Design review of a minibinder against GreA

The starting design was a largely helical minibinder of 84 residues, with a loop following its first helix. It had no reliably predicted position on its target, the bacterial transcription elongation factor GreA. All structures and binding outcomes described here were computed, and none was checked by experiment.

Target sequence: MSEKNYMTKEKYRELEENLKKMQTKGRREIAQKIGDARSHGDLSENADYDAAKEEQGLFEMKIAKLSQLLSNAEIIDPSDFPDDKVYILSYVKVLNKKVNKEMTFQLVSAAEADFEKNKISVNSPLGRALMGKAIGDEAEMVAPAGTIKYEILDITKP

Starting binder sequence: SEEEEVKRLKDLGVPPEQGDKKMLIKVARAYNRALGYLVKKYASFFKKEYEELKKYADNYEKMSYEELIKLAKKQYRLFFKIIQ

Predicted structure:
Amino acid sequence: MSEKNYMTKEKYRELEENLKKMQTKGRREIAQKIGDARSHGDLSENADYDAAKEEQGLFEMKIAKLSQLLSNAEIIDPSDFPDDKVYILSYVKVLNKKVNKEMTFQLVSAAEADFEKNKISVNSPLGRALMGKAIGDEAEMVAPAGTIKYEILDITKP
Amino acid sequence: SEEEEVKRLKDLGVPPEQGDKKMLIKVARAYNRALGYLVKKYASFFKKEYEELKKYADNYEKMSYEELIKLAKKQYRLFFKIIQ
């Protein structure tokens, strides 16, 4: 059984809208770039055309991945979970004891992980360490560069 | 092996602000090695982007904490583009 992509109904609708925009407006914009590049010169030596075609390929890959994410989606309602434990989609505020800084992460499926937005996969070392913890608990992440201890300060539903 | 290192880094998936500067340098070295391996063997398409990040490899120790964080974000982004 393949792993499900857990998300709220609101998130599902947002991603579905984004996919539709990519399939219509996004494809139209890429087609325009290709057309513009072709009008500027000989296609055999046209770096702008080659770049536009490359961008098209990457864009279509993004469409395929988002479509697959939605096809494997399982909608959950966070109100169904206990307020006092870390669960999927929880926002978890921690004290990172290695650098003595407070940080907040959201636990997400692997497909939605985004370290720039502090969205960590439940399957990552940190995600596994935080899952099921309560406020006041200590979590330990074992990573290639070393071990880091966190204290759970707060848990918030999405 | 490089393949085992790539697998460990794939599973890590955490923001770079988790460790002190010493740990950030270790992570930067690990990603630089893994990216070099991946670009050489599977993803020469990303060679230019990798080379821009590789330029910092002799200077990690001289970089500030904030500069190392910015570097780590770029390394993570490229790594996940390649292995996605």

Every mutation was made in the binder. Each mutant was built from and compared with the template, meaning the best design up to that point, which at first was the starting design.

The first mutant combined Val14→Trp, Pro16→Ile and Phe45→Lys, all in loops, and was predicted to leave binding about the same. Larger hydrophobic side chains in one loop and a new charge in another left the binder's placement unresolved, so the template stayed.

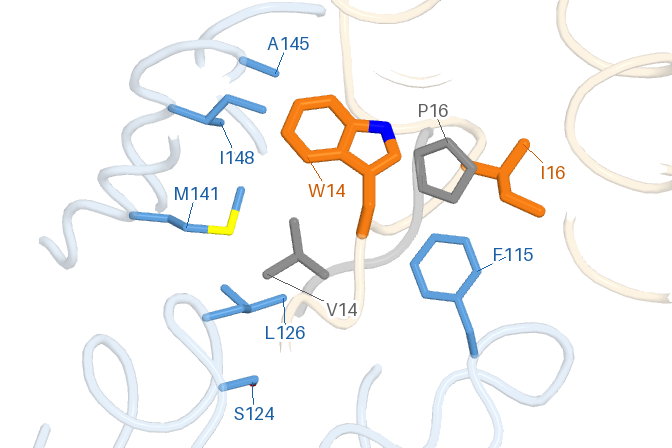
Val14→Trp and Pro16→Ile with target Phe115, Leu126, Met141 and Ile148, showing old side chains in gray, new ones in orange and target residues in blue. Only one of the repeated predictions is pictured each time, with dashes for its possible hydrogen bonds; only those that persist from model to model count as bonds in the text.

Pro16→Lys in the loop, with Arg77→Glu in the fourth helix, was predicted to impair binding. The pair removed a backbone constraint and reversed a charge, but neither template nor mutant had trustworthy contacts to explain the loss.

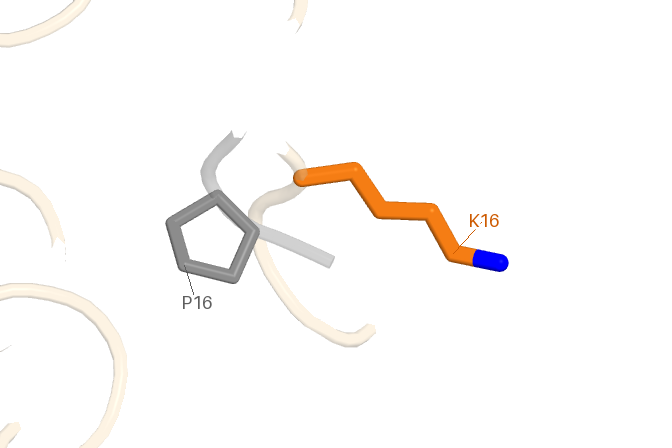
Pro16→Lys, with the template laid onto the mutant's pose and no target residue near enough to draw.

A mutant carrying Glu17→Arg and Gln18→His in the loop and Tyr65→Gln in the fourth helix was inferior by the score. Its position was also uncertain, so the charge reversal and the two other changes could not be judged from contacts.

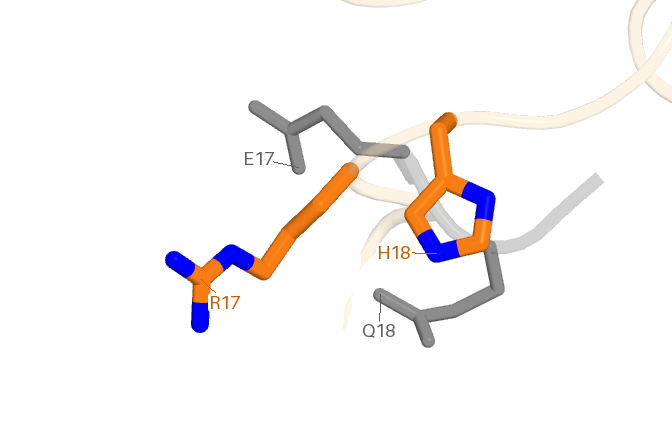
Glu17→Arg and Gln18→His, with the template laid onto the mutant's pose and no target residue in range.

Gln84→Leu made the binder's C-terminal residue hydrophobic and was predicted to weaken binding. No dependable interface emerged to suggest why.

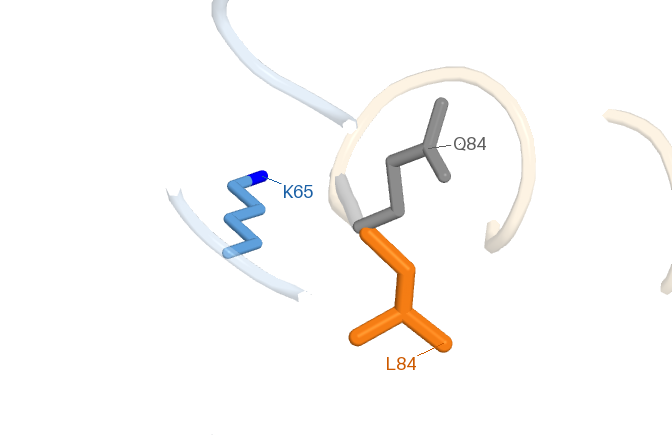
Gln84→Leu with target Lys65, the template overlaid on the mutant's pose.

Pairing Gln18→Met in the loop with Met23→Gln in the second helix gave a mutant inferior by the score. A polar amide and a hydrophobic side chain had traded places, but the docking remained too uncertain to interpret.

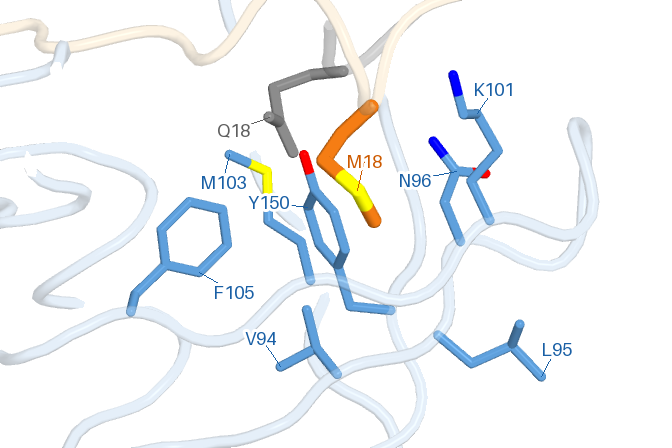
Gln18→Met with target Asn96, Met103, Phe105 and Tyr150.

Glu17→Leu and Asp20→Val together were predicted to impair binding. Exchanging two acidic loop residues for hydrophobic ones did not settle the binder on any site, and the cause of the decline was unclear.

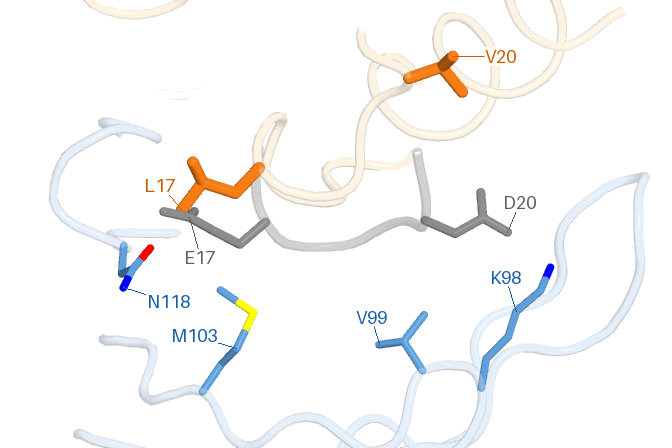
Glu17→Leu and Asp20→Val with target Lys98, Val99, Met103 and Asn118.

The single loop mutation Pro15→Leu was predicted to weaken binding. Proline restricts the backbone, so its removal may have loosened the loop, although there were no reliable contacts to support that reading.

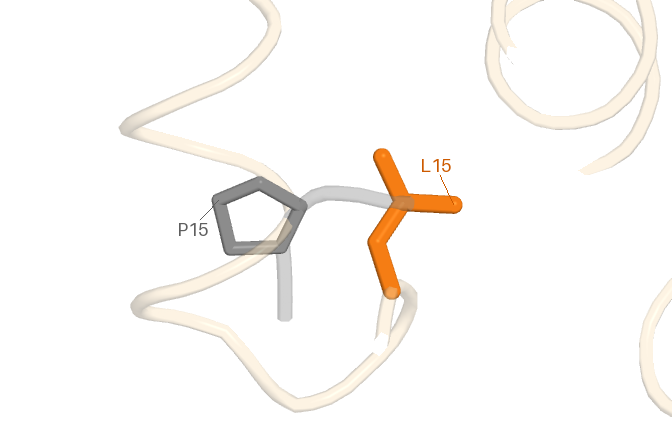
Pro15→Leu, with the template overlaid on the mutant's pose and no target residue close enough to show.

With Val14→Gly and Gln18→Phe, the binder was inferior by the score. The loop lost one side chain and gained an aromatic ring elsewhere, without yielding an interpretable interface. The starting design was still the template.

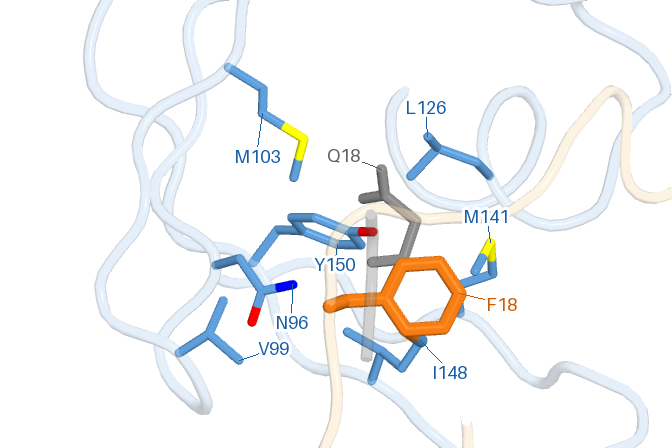
Gln18→Phe with target Asn96, Met103, Ile148 and Tyr150.

Leu12→Tyr, in the first helix, was predicted to improve binding greatly. The binder now took a well-defined position, with Tyr12 lying against Ala143 and Pro144 in a target loop. Aromatic rings often stack well on proline, which may have helped, although the comparison could not separate gaining tyrosine from losing the more hydrophobic leucine. This mutant became the template.

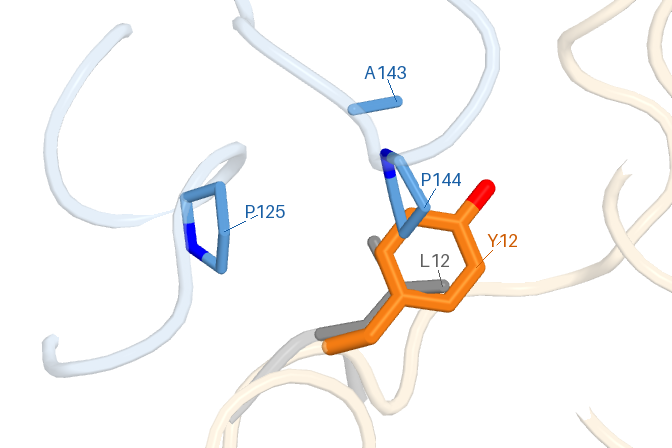
Leu12→Tyr with target Pro125, Ala143 and Pro144.

The combination of Asp11→Leu, Glu17→Asp and Arg77→Gln was predicted to impair binding severely. In the template, Asp11 in the first helix only grazed target Ser124 and Pro125, and Glu17 only grazed target Asn96, Val99 and Met103. Binder Arg77 did more, resting on target Phe115 and forming a salt bridge with target Glu116. The mutant could no longer be placed reliably. Neutral glutamine cannot form that bridge, which made it a plausible cause, but the mutations were not separated.

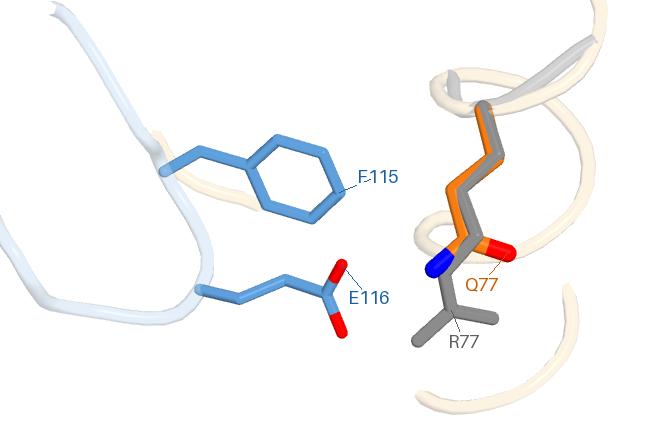
Arg77→Gln with target Phe115 and Glu116, the mutant laid onto the template's pose.

Three loop mutations, Val14→Leu, Glu17→Asp and Gly19→Tyr, were together predicted to strengthen binding. Leu14 lay against target Leu126 and Met141 as valine had, perhaps filling that hydrophobic patch more fully. Asp17 formed a salt bridge with target Lys101, replacing glutamate's marginal contacts. Gly19 had just brushed target Lys98, Val99 and Ile148, whereas Tyr19 brought a large side chain against Ile148. Elsewhere, binder Asp20 gained contact with target Lys98, and binder Pro15 lost its contact with target Asn118. No one mutation could take the credit, and all three joined Tyr12 in the template.

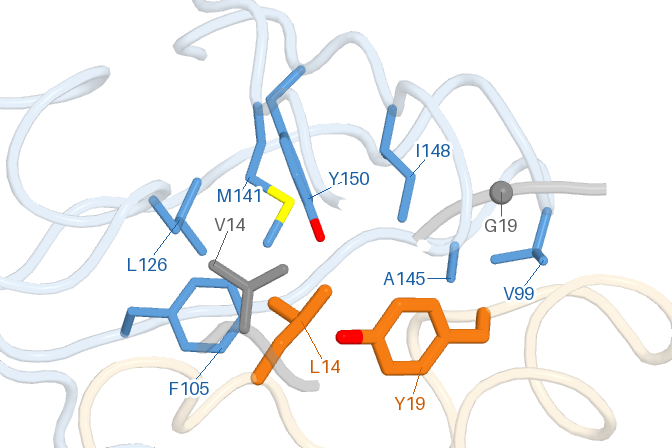
Val14→Leu and Gly19→Tyr with target Val99, Leu126, Met141 and Ile148.

Tyr12→Asp, with Ile83→Met in the fourth helix, was superior by the score. Tyr12 had been lying against target Pro125, Ala143 and Pro144, while Asp12 scarcely reached target Ser124 and Pro125. Binder residue 83 kept its backbone hydrogen bond to target Lys65. These contacts did not explain the gain, but the result showed that the tyrosine ring was dispensable in this setting. Both mutations were carried forward.

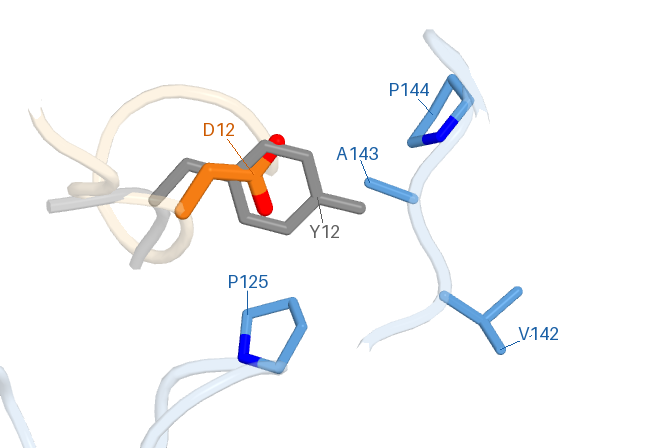
Tyr12→Asp with target Pro125, Val142, Ala143 and Pro144.

On its own, Arg77→Tyr was predicted to weaken binding. Arginine had lain against target Phe115 and Glu116 and paired with the glutamate's charge. Tyrosine still touched Glu116 but lost both the salt bridge and the Phe115 contact. This suggested that the site preferred a long, positively charged side chain, and Arg77 was retained.

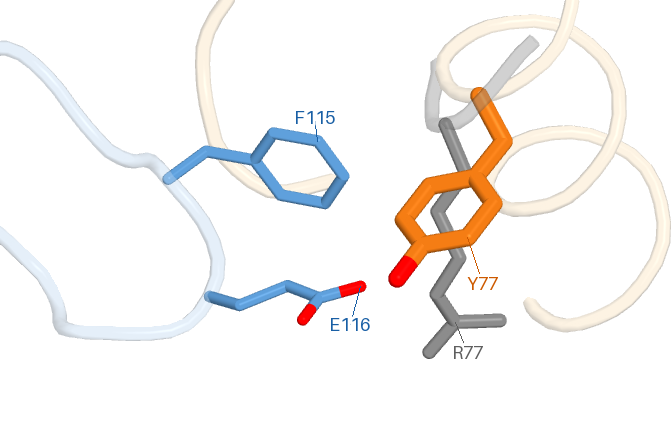
Arg77→Tyr with target Phe115 and Glu116.

The mutant bearing Gln18→Leu and Arg77→Asp was far inferior by the score. Binder Gln18 had made hydrogen bonds to target Asn96 and Tyr150, along with a backbone hydrogen bond to Asn96, while resting on target Phe105. Leucine has no amide for such side-chain bonds, and aspartate at position 77 would be expected to repel target Glu116. Either or both could explain why the binder lost its defined position.

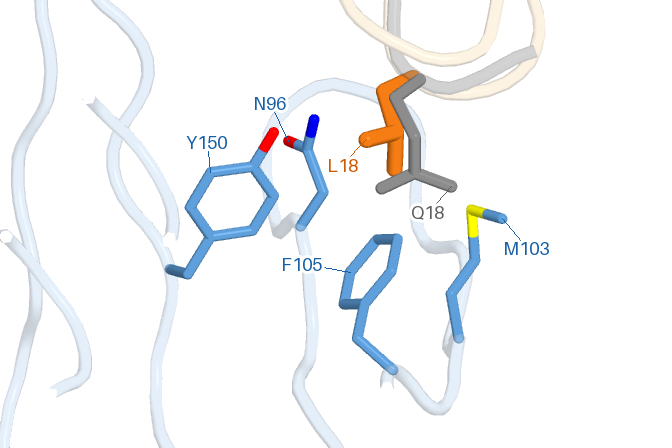
Gln18→Leu with target Asn96, Met103, Phe105 and Tyr150.

Asp20→Leu alone was predicted to weaken binding sharply. The loop aspartate had sat against target Lys98, and without it the docking became uncertain. No salt bridge had been modelled there, but a small acidic residue may have suited the nearby positive charge or helped shape the loop.

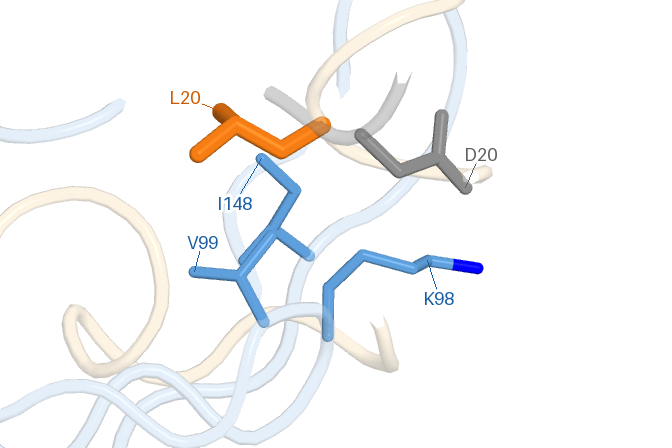
Asp20→Leu with target Lys98, Val99 and Ile148, the mutant laid onto the template's pose.

Gln18→Val with Asp20→Tyr was predicted to impair binding greatly. Valine could not reproduce glutamine's side-chain hydrogen bonds to target Asn96 and Tyr150, and tyrosine put a bulky neutral ring in place of the acid beside target Lys98. Both changes may have contributed, and the mutant had no dependable placement.

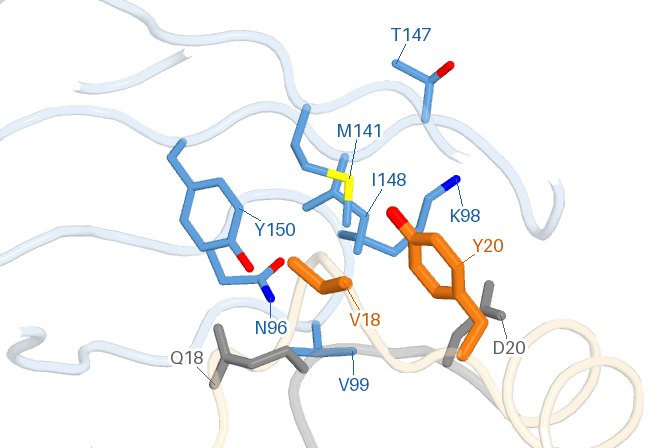
Gln18→Val and Asp20→Tyr with target Asn96, Lys98, Ile148 and Tyr150, the mutant overlaid on the template's pose.

Pro15→Val was far inferior by the score. The proline ring had rested on target Phe105, whereas the valine mutant had no settled position. Since leucine had also fared poorly here, hydrophobicity alone seemed insufficient, and proline's shape or backbone restraint probably mattered.

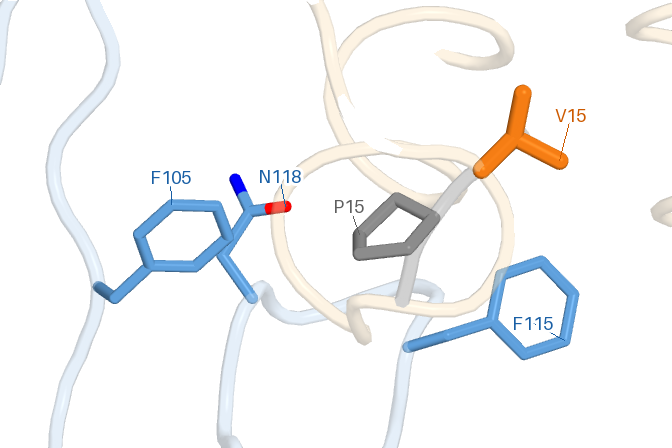
Pro15→Val with target Phe105, Phe115 and Asn118, the mutant laid onto the template's pose.

The best design overall was the template produced by Tyr12→Asp and Ile83→Met. It differed from the start by Leu12→Asp, Val14→Leu, Glu17→Asp, Gly19→Tyr and Ile83→Met. It was far superior to the start by the score and had a confidently predicted interface.

Best binder sequence: SEEEEVKRLKDDGLPPDQYDKKMLIKVARAYNRALGYLVKKYASFFKKEYEELKKYADNYEKMSYEELIKLAKKQYRLFFKIMQ

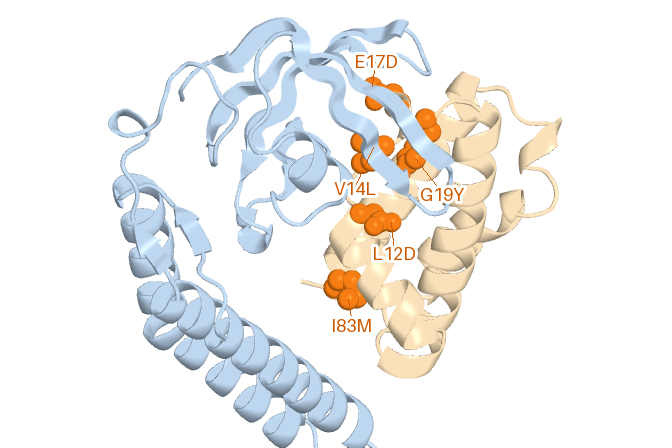
The whole final complex, with the target in pale blue, the binder in pale orange and side chains that differ from the start as orange spheres.

The predictions favored an interface centered on the binder loop from position 14 to 20. At its beginning they favored nonpolar side chains, with Leu14 on target Leu126 and Met141, Pro15 on target Phe105, and Pro16 on target Phe115. The rest was mixed: acidic Asp17 paired with target Lys101, the amide of Gln18 bonded to target Asn96 and Tyr150, aromatic Tyr19 covered target Ile148, and acidic Asp20 sat by target Lys98. In the fourth helix they favored a long cation, Arg77, against target Glu116 and Phe115, with binder Lys73 and Tyr76 sharing that phenylalanine. Binder Met23 added contact with target Lys98, Ala145, Gly146 and Ile148, while position 12 did not need a ring in the best design.

The changes most clearly disfavored were those tested singly: aliphatic replacements for Pro15, leucine for Asp20 and, less severely, tyrosine for Arg77. Every mutant that replaced Gln18 was also inferior by the score, although each carried another mutation. Overall, the predictions favored keeping Pro15 and these polar and charged residues, and placing extra hydrophobic bulk where the target offered a nonpolar partner, as at its Leu126, Met141 and Ile148.